# Reading the interface between a minibinder and a plant SCP2 domain

Our target is an SCP2 domain-containing protein from the flowering plants (Mesangiospermae). The site we will look at spans helices, strands and loops, and our binder is a helical miniprotein of 80 residues.

Here is the target: MATVQLKSDFIFELLKRFLQTDEGIAVKNKVNLVYQFNLAPEKIGKDEVSYTIDLKKGEVIKGPYEGGKPDTTFTLRDEDFVKLADGKLNPQIAFMRGALKIKGSLSAAQKFTPDIFPKRPKL

And here is the starting binder: SIDDLSDEELWKAYFSNSRLVEFLMKVNTGEHEGTDAEFEKILAEAKNLSPEQRKMFREAFKKDRKEGREYKKLWEELAQ

A model of the two together, with the target as the first chain:
């Protein structure tokens, strides 16, 4: 049985655990929106894998949002999601440069910032 | 071209012109076909854009429309 593994899989697992912490709960309550990500292993439009970040419930699920319409859906390459989570790719700039598709609420899209991801501790 | 603008210039244009950005988002996904006349009307209403920035948005519109048509076609094929 073949499974599709993404570089981003680990990031979503970290986010799931982060949302269980006091800091993560504060972030989810502040944003309080539902995001879907469609990640392409190579090319947008091919073999996309969906993740849902539900910041209303504090859940991260592999798959499309099943509770209706997400507030925003982002579509990008898996490699670019990694950069986005590292704070090395700005979603609004990525959209303007053609690396990212955005569907849904523009205001919800603007609330998705690197602060949603846990910050690395300094050594 | 589009890549001639800095990230700072793109950021300012993005946040100053929400109607134009929302139009381009819908065109880029194929949700809205978008005519040249519709685009030029929305671009004419945009403020604080240099001639170079206006040229950039015209290029972005044509690129977004092409990508949206391609993405919509792929999406329709998967739904068969």
């Amino acid at each position: 049985m073949a499974t599709v593994q993404l570089k981003s899989d680990f990031i979503f697992e970290l986010l799931k655990r982060f949302l269980q912490t006091d800091e993560g709960i504060a972030v989810k309550n502040k944003v309080n929106l539902v995001y879907q990500f469609n990640l392409a292993p190579e090319k947008i439009g091919k073999d996309e894998v969906s993740y849902t970040i539900d910041l209303k419930k504090g859940e991260v699920i592999k798959g499309p949002y099943e509770g209706g319409k997400p507030d925003t859906t982002f579509t990008l390459r898996d490699e670019d999601f990694v950069k986005l989570a590292d704070g090395k790719l700005n979603p609004q700039i990525a959209f303007m440069r053609g690396a990212l598709k955005i569907k849904g609420s523009l205001s919800a899209a603007q609330k998705f910032t690197p602060d949603i991801f846990p910050k690395r501790p300094k050594l | 071209s589009i890549d001639d603008l800095s990230d700072e210039e793109l950021w300012k244009a993005y946040f100053s012109n929400s109607r134009l950005v929302e139009f381009l988002m819908k065109v880029n996904t194929g949700e809205h076909e978008g005519t040249d006349a519709e685009f030029e009307k929305i671009l004419a209403e945009a403020k604080n854009l240099s001639p170079e920035q206006r040229k950039m948005f015209r290029e972005a519109f044509k690129k977004d429309r092409k990508e949206g048509r391609e993405y919509k076609k792929l999406w329709e094929e998967l739904a068969q």

Every structure and binding effect you will meet is predicted by computation, and none is measured in a laboratory.

At the start, binder helices 1 and 2 lie against a largely hydrophobic patch formed by target Ile93, Phe95, Met96 and Leu106, while helix 4 reaches the target loop around Ile44 and Gly45. Each step modifies the running best, and its swaps are carried forward only if the variant ranks higher.

## Around the helical patch and its rim

Step 1 is Ser6→Arg + Asp7→Leu + Tyr71→Lys. Binder Ser6 grazes target Arg97, Asp7 forms a salt bridge with it, and Tyr71 rests on target Ile44, Gly45 and Lys101. With these swaps, the modelled complex seems more loosely bound. The variant has no reliable placement on the target. Losing the salt bridge while putting positive charges near Arg97 and Lys101 may be responsible.

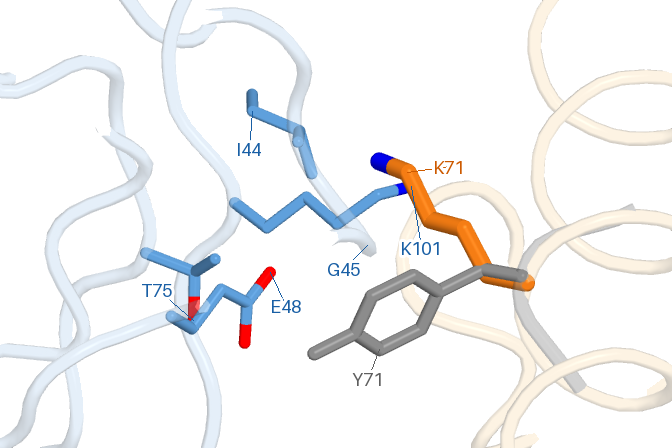
Tyr71→Lys laid onto the earlier design's pose, with the old side chain gray, the new one orange, and target Ile44, Gly45, Glu48, Thr75 and Lys101 blue. These views use one predicted model apiece and draw its polar contacts as dashes; some don't hold up in repeat predictions, and the text doesn't count them.

Step 2 is Asp7→Phe + Tyr14→Asn + Met25→Ile. Asp7 pairs with target Arg97, Tyr14 covers target Gln92, Phe95, Met96, Leu106 and Gln110, and Met25 meets target Phe95, Ile102 and Leu106. This combination is predicted to disfavor binding. The pose is uncertain, though a small, polar asparagine seems a poor substitute for such a well-surrounded ring.

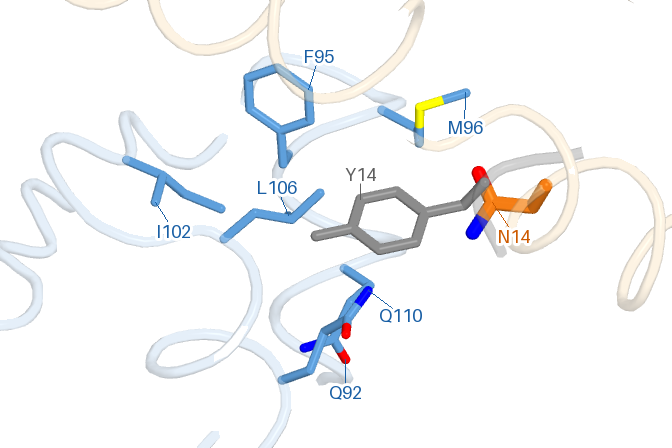
Tyr14→Asn on the earlier pose, with target Gln92, Phe95, Met96 and Leu106.

Step 3 is Tyr14→Leu + Phe57→Ser + Tyr71→Lys. We have met both tyrosines, on the patch and the loop respectively, and binder Phe57 leans on target Met96. The binder bearing these swaps is expected to stick worse than the running best. No clear pose emerges. Removing three aromatic rings probably costs packing, but we cannot apportion the loss.

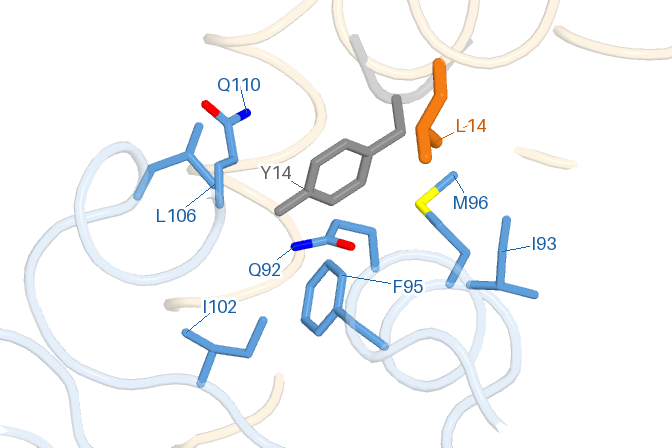
Tyr14→Leu on the earlier pose, with target Ile93, Phe95, Met96 and Leu106.

Step 4 is Asp3→Glu + Met25→Glu. Asp3 only brushes target Arg97, whereas Met25 sits among target Phe95, Ile102 and Leu106. Applied to this binder, the pair is predicted to be detrimental. The new contacts are unresolved, but a likely cost is stripping water from a carboxylate to fit it among hydrophobic neighbors.

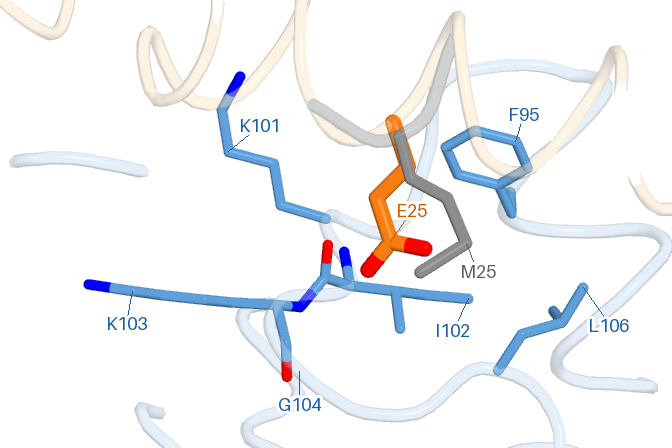
Met25→Glu on the earlier pose, with target Phe95, Ile102 and Leu106.

Step 5 is Glu67→Gln, at a helix 4 position that just reaches target Lys101. With this swap, the computed complex seems more loosely bound, and its arrangement is uncertain. Neutralizing the glutamate may remove an attraction to the lysine, although so faint a contact is thin evidence.

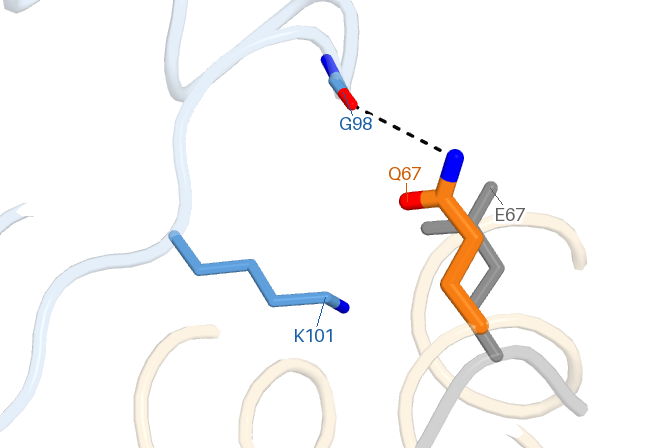
Glu67→Gln beside target Gly98 and Lys101.

Step 6 is Met56→Gln, also in helix 4, where the methionine has no consistent contact with the target. The swap is predicted to disfavor binding. There is no dependable pose to inspect, and the contacts do not explain this result.

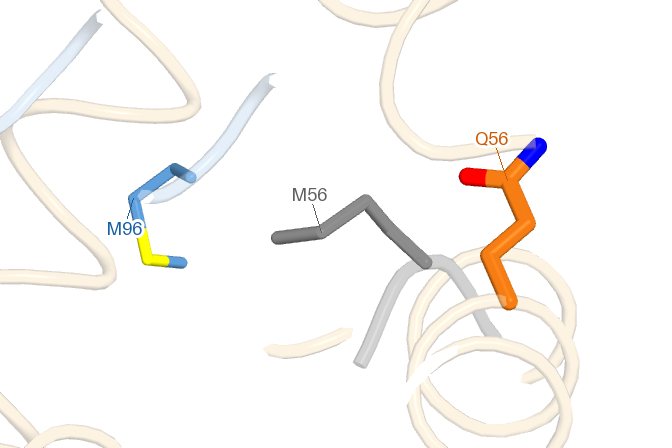
Met56→Gln with target Met96.

Step 7 is Ser18→Pro, in helix 2, where the serine skims target Leu106. The proline-bearing binder is expected to stick worse than the running best. Its placement is unclear. Proline lacks the amide hydrogen used in helical hydrogen bonds, so it may distort this part of the binder.

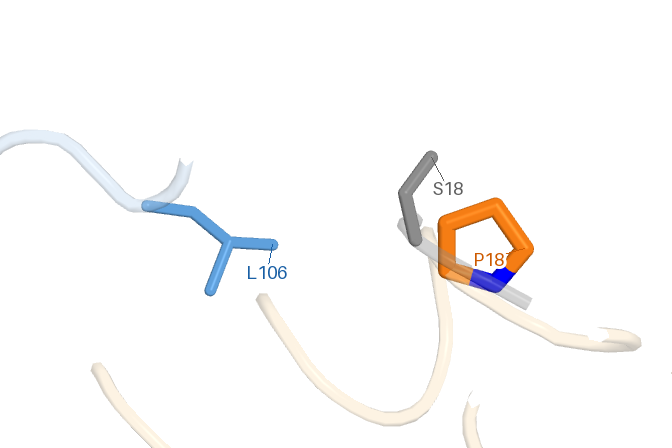
Ser18→Pro beside target Leu106.

Step 8 is Tyr14→Ala + Glu22→Tyr + Met56→Lys. Tyr14 spans the patch, Glu22 lies against target Leu106, and Met56 has no regular partner. Together, the swaps are predicted to be detrimental, leaving no trustworthy pose. Asparagine, leucine and alanine at position 14 have now all appeared in poorer variants. That suggests the ring matters, though it was never swapped alone.

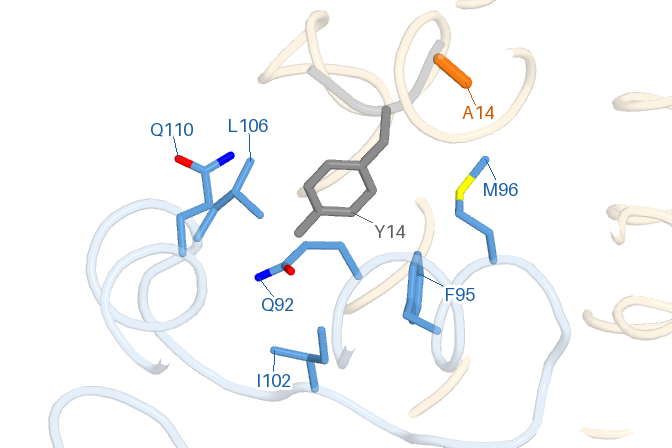
Tyr14→Ala on the earlier pose, with target Gln92, Phe95, Met96 and Gln110.

Step 9 is Leu10→Glu. This helix 1 leucine nestles against target Ile93, Met96 and Arg97. With glutamate there, the modelled complex seems more loosely bound. We cannot place the new side chain, but any attraction to Arg97 apparently fails to repay the lost hydrophobic packing. Our running best is still the starting binder.

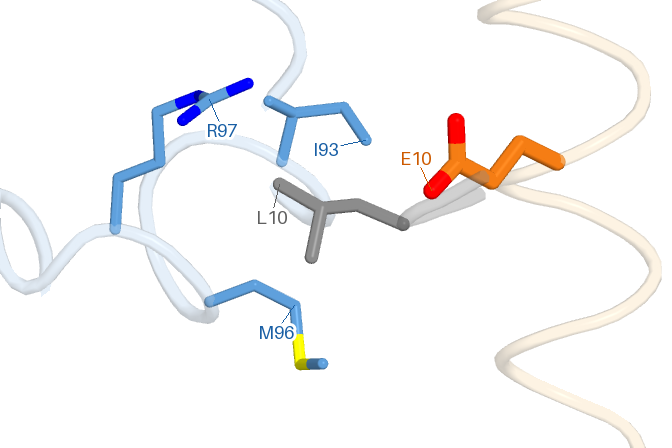
Leu10→Glu on the earlier pose, with target Ile93, Met96 and Arg97.

## Where the patch meets the strand

Step 10 is Asp64→Phe, at a helix 4 position with no lasting target contact. This swap is predicted to favor binding by a large margin, and the variant becomes the running best.

Phe64 now presses against target Phe95, Met96 and Gly98. Elsewhere, binder Met56 reaches target Met96, Lys63 hydrogen-bonds to the backbone of target Arg97, and Tyr71 adds packing against target Glu48. Binder Trp11 loses touch with target Asn90, and Asn28 gives up its side-chain hydrogen bond to target Lys101. Because the swap comes alone, we can credit it. The likely reason is that a large nonpolar ring covers hydrophobic surface that a short, charged aspartate could not use.

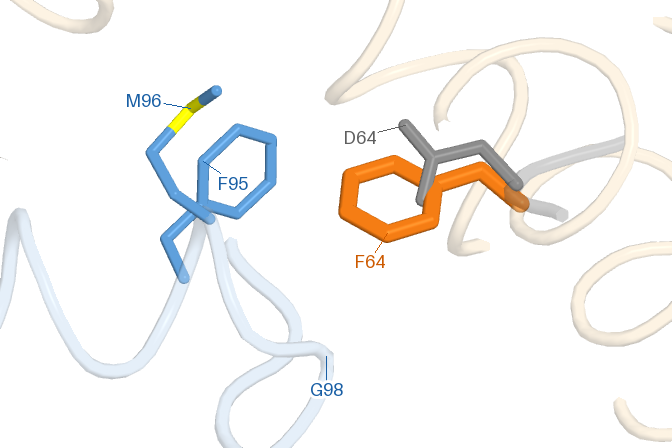
Asp64→Phe with target Phe95, Met96 and Gly98.

Step 11 is Met25→Ser + Glu31→Asp + Gly68→Tyr. Met25 contacts target Phe95, Ile102 and Leu106, while Glu31 and Gly68 lightly touch target Lys103 and Lys101, respectively. This binder is expected to stick far worse than the running best. No convincing pose remains. Serine may leave a hydrophobic gap, and tyrosine may crowd a space that suited glycine.

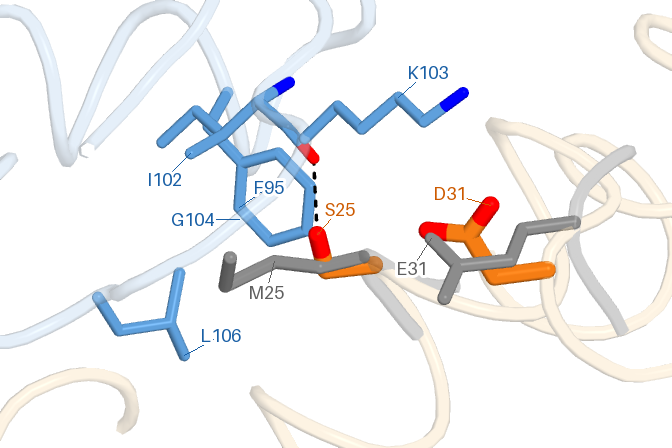
Met25→Ser + Glu31→Asp with target Phe95, Ile102, Lys103 and Leu106.

Step 12 is Asn28→Ser + Tyr71→Leu. Asn28 makes a backbone hydrogen bond to target Lys101. Tyr71 now lies against target Ile44, Gly45, Glu48, Thr75 and Lys101, and hydrogen-bonds to Glu48. The pair is predicted to be detrimental to binding.

Ser28 merely grazes target Phe95 and Lys101, and Leu71 keeps only Ile44 and Lys101. Binder Glu67 gains a salt bridge to Lys101 and Ile2 reaches target Met96, but Met56 and Phe64 both leave that methionine. Lost hydrogen bonds and reduced packing probably outweigh the gains.

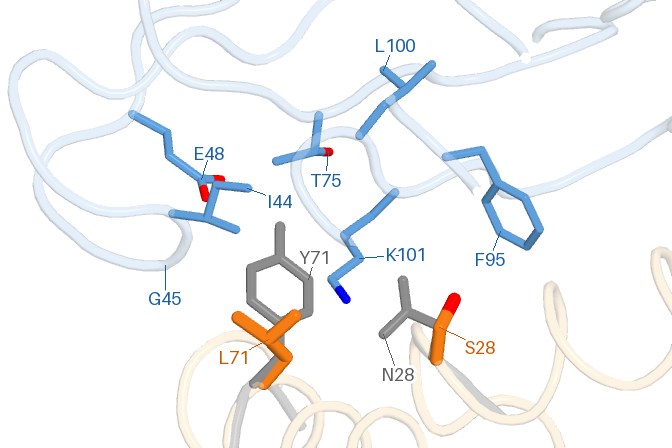
Asn28→Ser + Tyr71→Leu with target Ile44, Glu48, Phe95 and Lys101.

Step 13 is Trp11→Ala + Thr29→Ser + Phe57→Tyr. Trp11 rests on target Ile93, Thr29 skims the target strand from Lys101 to Lys103, and Phe57 by now only brushes target Met96. With these swaps, the computed complex seems far more loosely bound. Ala11 scarcely reaches Ile93, the other two positions stay marginal, and binder Glu31 gains packing against target Lys103. Losing tryptophan's bulk may contribute, but the contacts do not fully explain so large a drop.

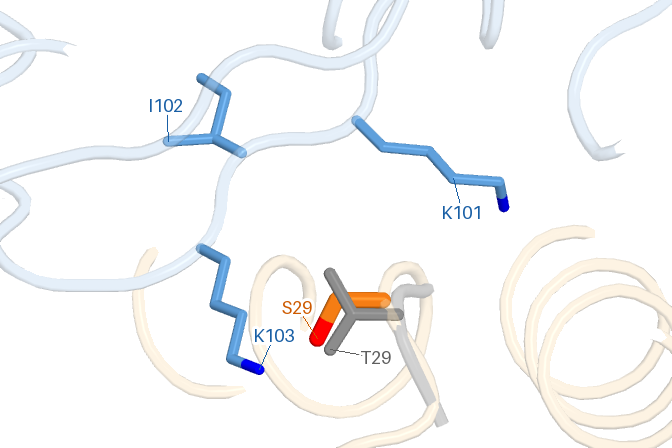
Thr29→Ser beside target Lys101, Ile102 and Lys103.

## The end of helix 4

Step 14 is Trp75→Lys + Leu78→Glu. Neither hydrophobic residue holds a steady contact with the target. The pair is predicted to favor binding, so both swaps join Phe64 in the running best.

Lys75 lies against target Gly45 and forms a salt bridge with Glu48. Glu78 meets target Lys46 and hydrogen-bonds to the backbone of Asp47, though it also sits near that residue's negative charge. Binder Glu70 gains a salt bridge to target Lys43, and Leu74 reaches target Lys46. Long, charged side chains seem to suit this charged loop, but we cannot separate their contributions.

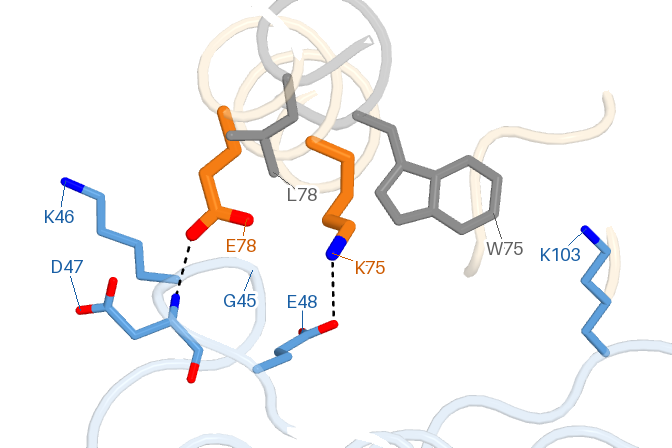
Trp75→Lys + Leu78→Glu with target Gly45, Lys46, Asp47 and Glu48.

## Along helices 1 and 2

Step 15 is Asn28→Thr. In the current model, the asparagine hydrogen-bonds to target Lys101 through both backbone and side chain. The binder bearing threonine is expected to stick worse than the running best. Only the backbone bond survives. Packing also shifts, with binder Val21 gaining target Phe95 and Phe64 losing it. As with serine earlier, a shorter side chain may fit this spot less well than asparagine.

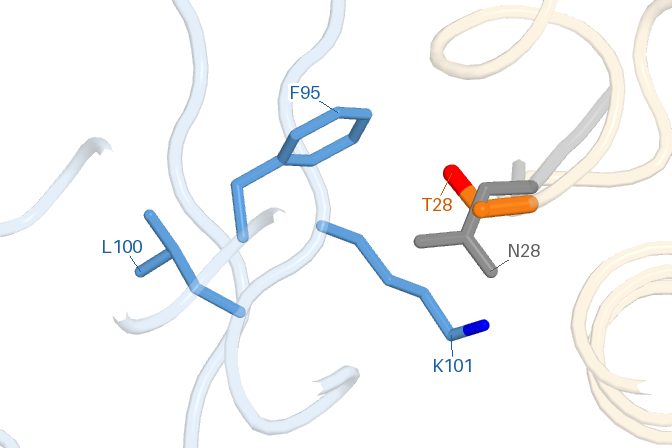
Asn28→Thr with target Phe95, Leu100 and Lys101.

Step 16 is Leu5→Tyr + Trp11→Glu + Val21→Ile. Leu5 makes a backbone hydrogen bond to target Arg97, Trp11 contacts target Ile93, and Val21 contacts target Leu106. Applied to this binder, the set is predicted to be beneficial, and all three swaps are carried forward.

Tyr5 keeps the backbone bond. Glu11 still lies against Ile93 and adds a hydrogen bond to target Asn90, while Ile21 reaches Phe95 as well as Leu106. Binder Met56 and Lys63 lose their contacts. Position 11 thus seems able to do without a ring, perhaps because glutamate has the reach that alanine lacked. Isoleucine's extra carbon could equally account for the gain.

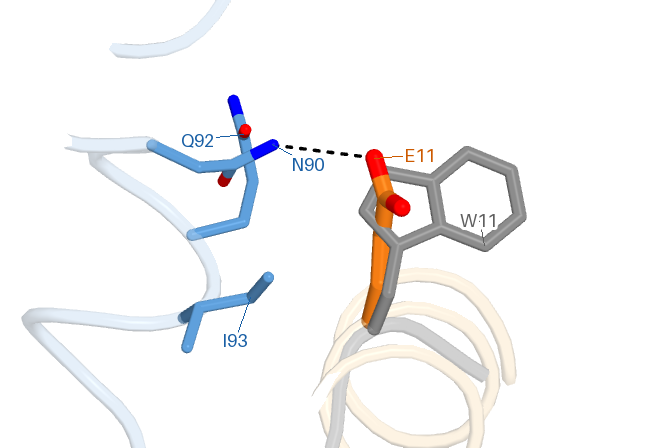
Trp11→Glu with target Asn90, Gln92 and Ile93.

Step 17 is Leu24→Lys, where the helix 2 leucine now only grazes target Phe95. With this swap, the modelled complex seems more loosely bound, so leucine stays. Lys24 does lie against Phe95, and binder Lys63 regains its bond to target Arg97, but Glu11 loses target Ile93. Placing a charge beside the hydrophobic patch may cost more than the closer contact returns.

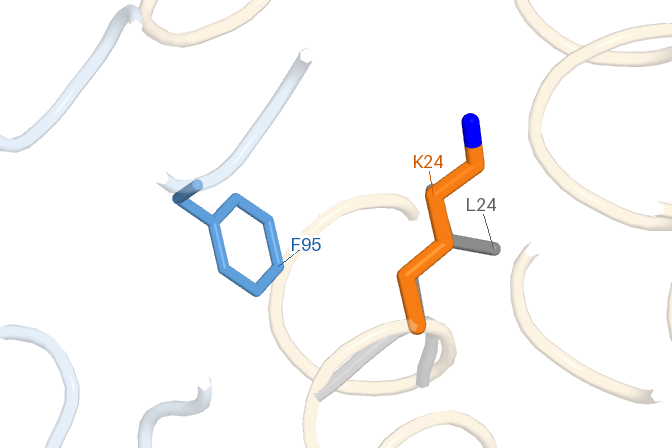
Leu24→Lys beside target Phe95.

## The interface as a whole

The best design overall comes from step 16 and carries Leu5→Tyr + Trp11→Glu + Val21→Ile + Asp64→Phe + Trp75→Lys + Leu78→Glu. It is predicted to bind far better than the start, with a confidently modelled interface.

Here is its sequence: SIDDYSDEELEKAYFSNSRLIEFLMKVNTGEHEGTDAEFEKILAEAKNLSPEQRKMFREAFKKFRKEGREYKKLKEEEAQ

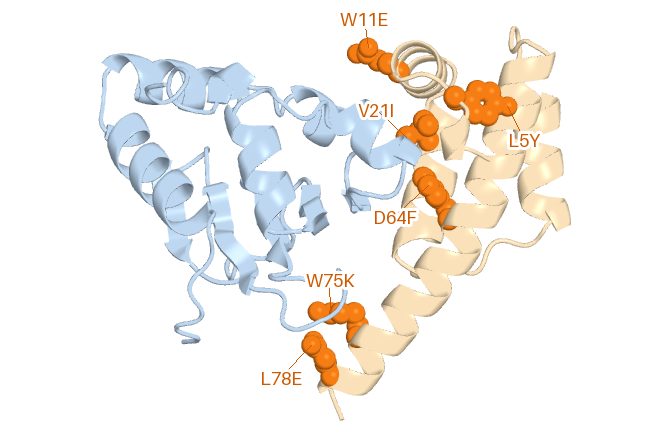
The whole final complex, with the target pale blue, the binder pale orange, and side chains that differ from the start as orange spheres.

So what does this target want? The predictions favor hydrophobic cover over target Phe95, Met96 and Leu106. The clearest evidence is for binder Phe64 and Leu10, each tested alone against an acidic residue. An aromatic ring at 14, isoleucine at 21 and methionine at 25 complete that cover, though their support comes from combined swaps.

Around the patch, the predictions favor matched polar partners: binder Asp7 for target Arg97, Glu11 for target Asn90, and Asn28 for target Lys101. Along the target's loop, they favor binder Tyr71 and Leu74 for packing, with Glu70 facing target Lys43, Lys75 facing target Glu48, and Glu78 reaching the backbone of target Asp47.

They argue against acidic side chains at binder positions 10 and 64, lysine at 24, proline at 18, and glutamine at 56 or 67. More tentatively, they discourage making Met25 polar or trading away the rings of Tyr14 and Tyr71.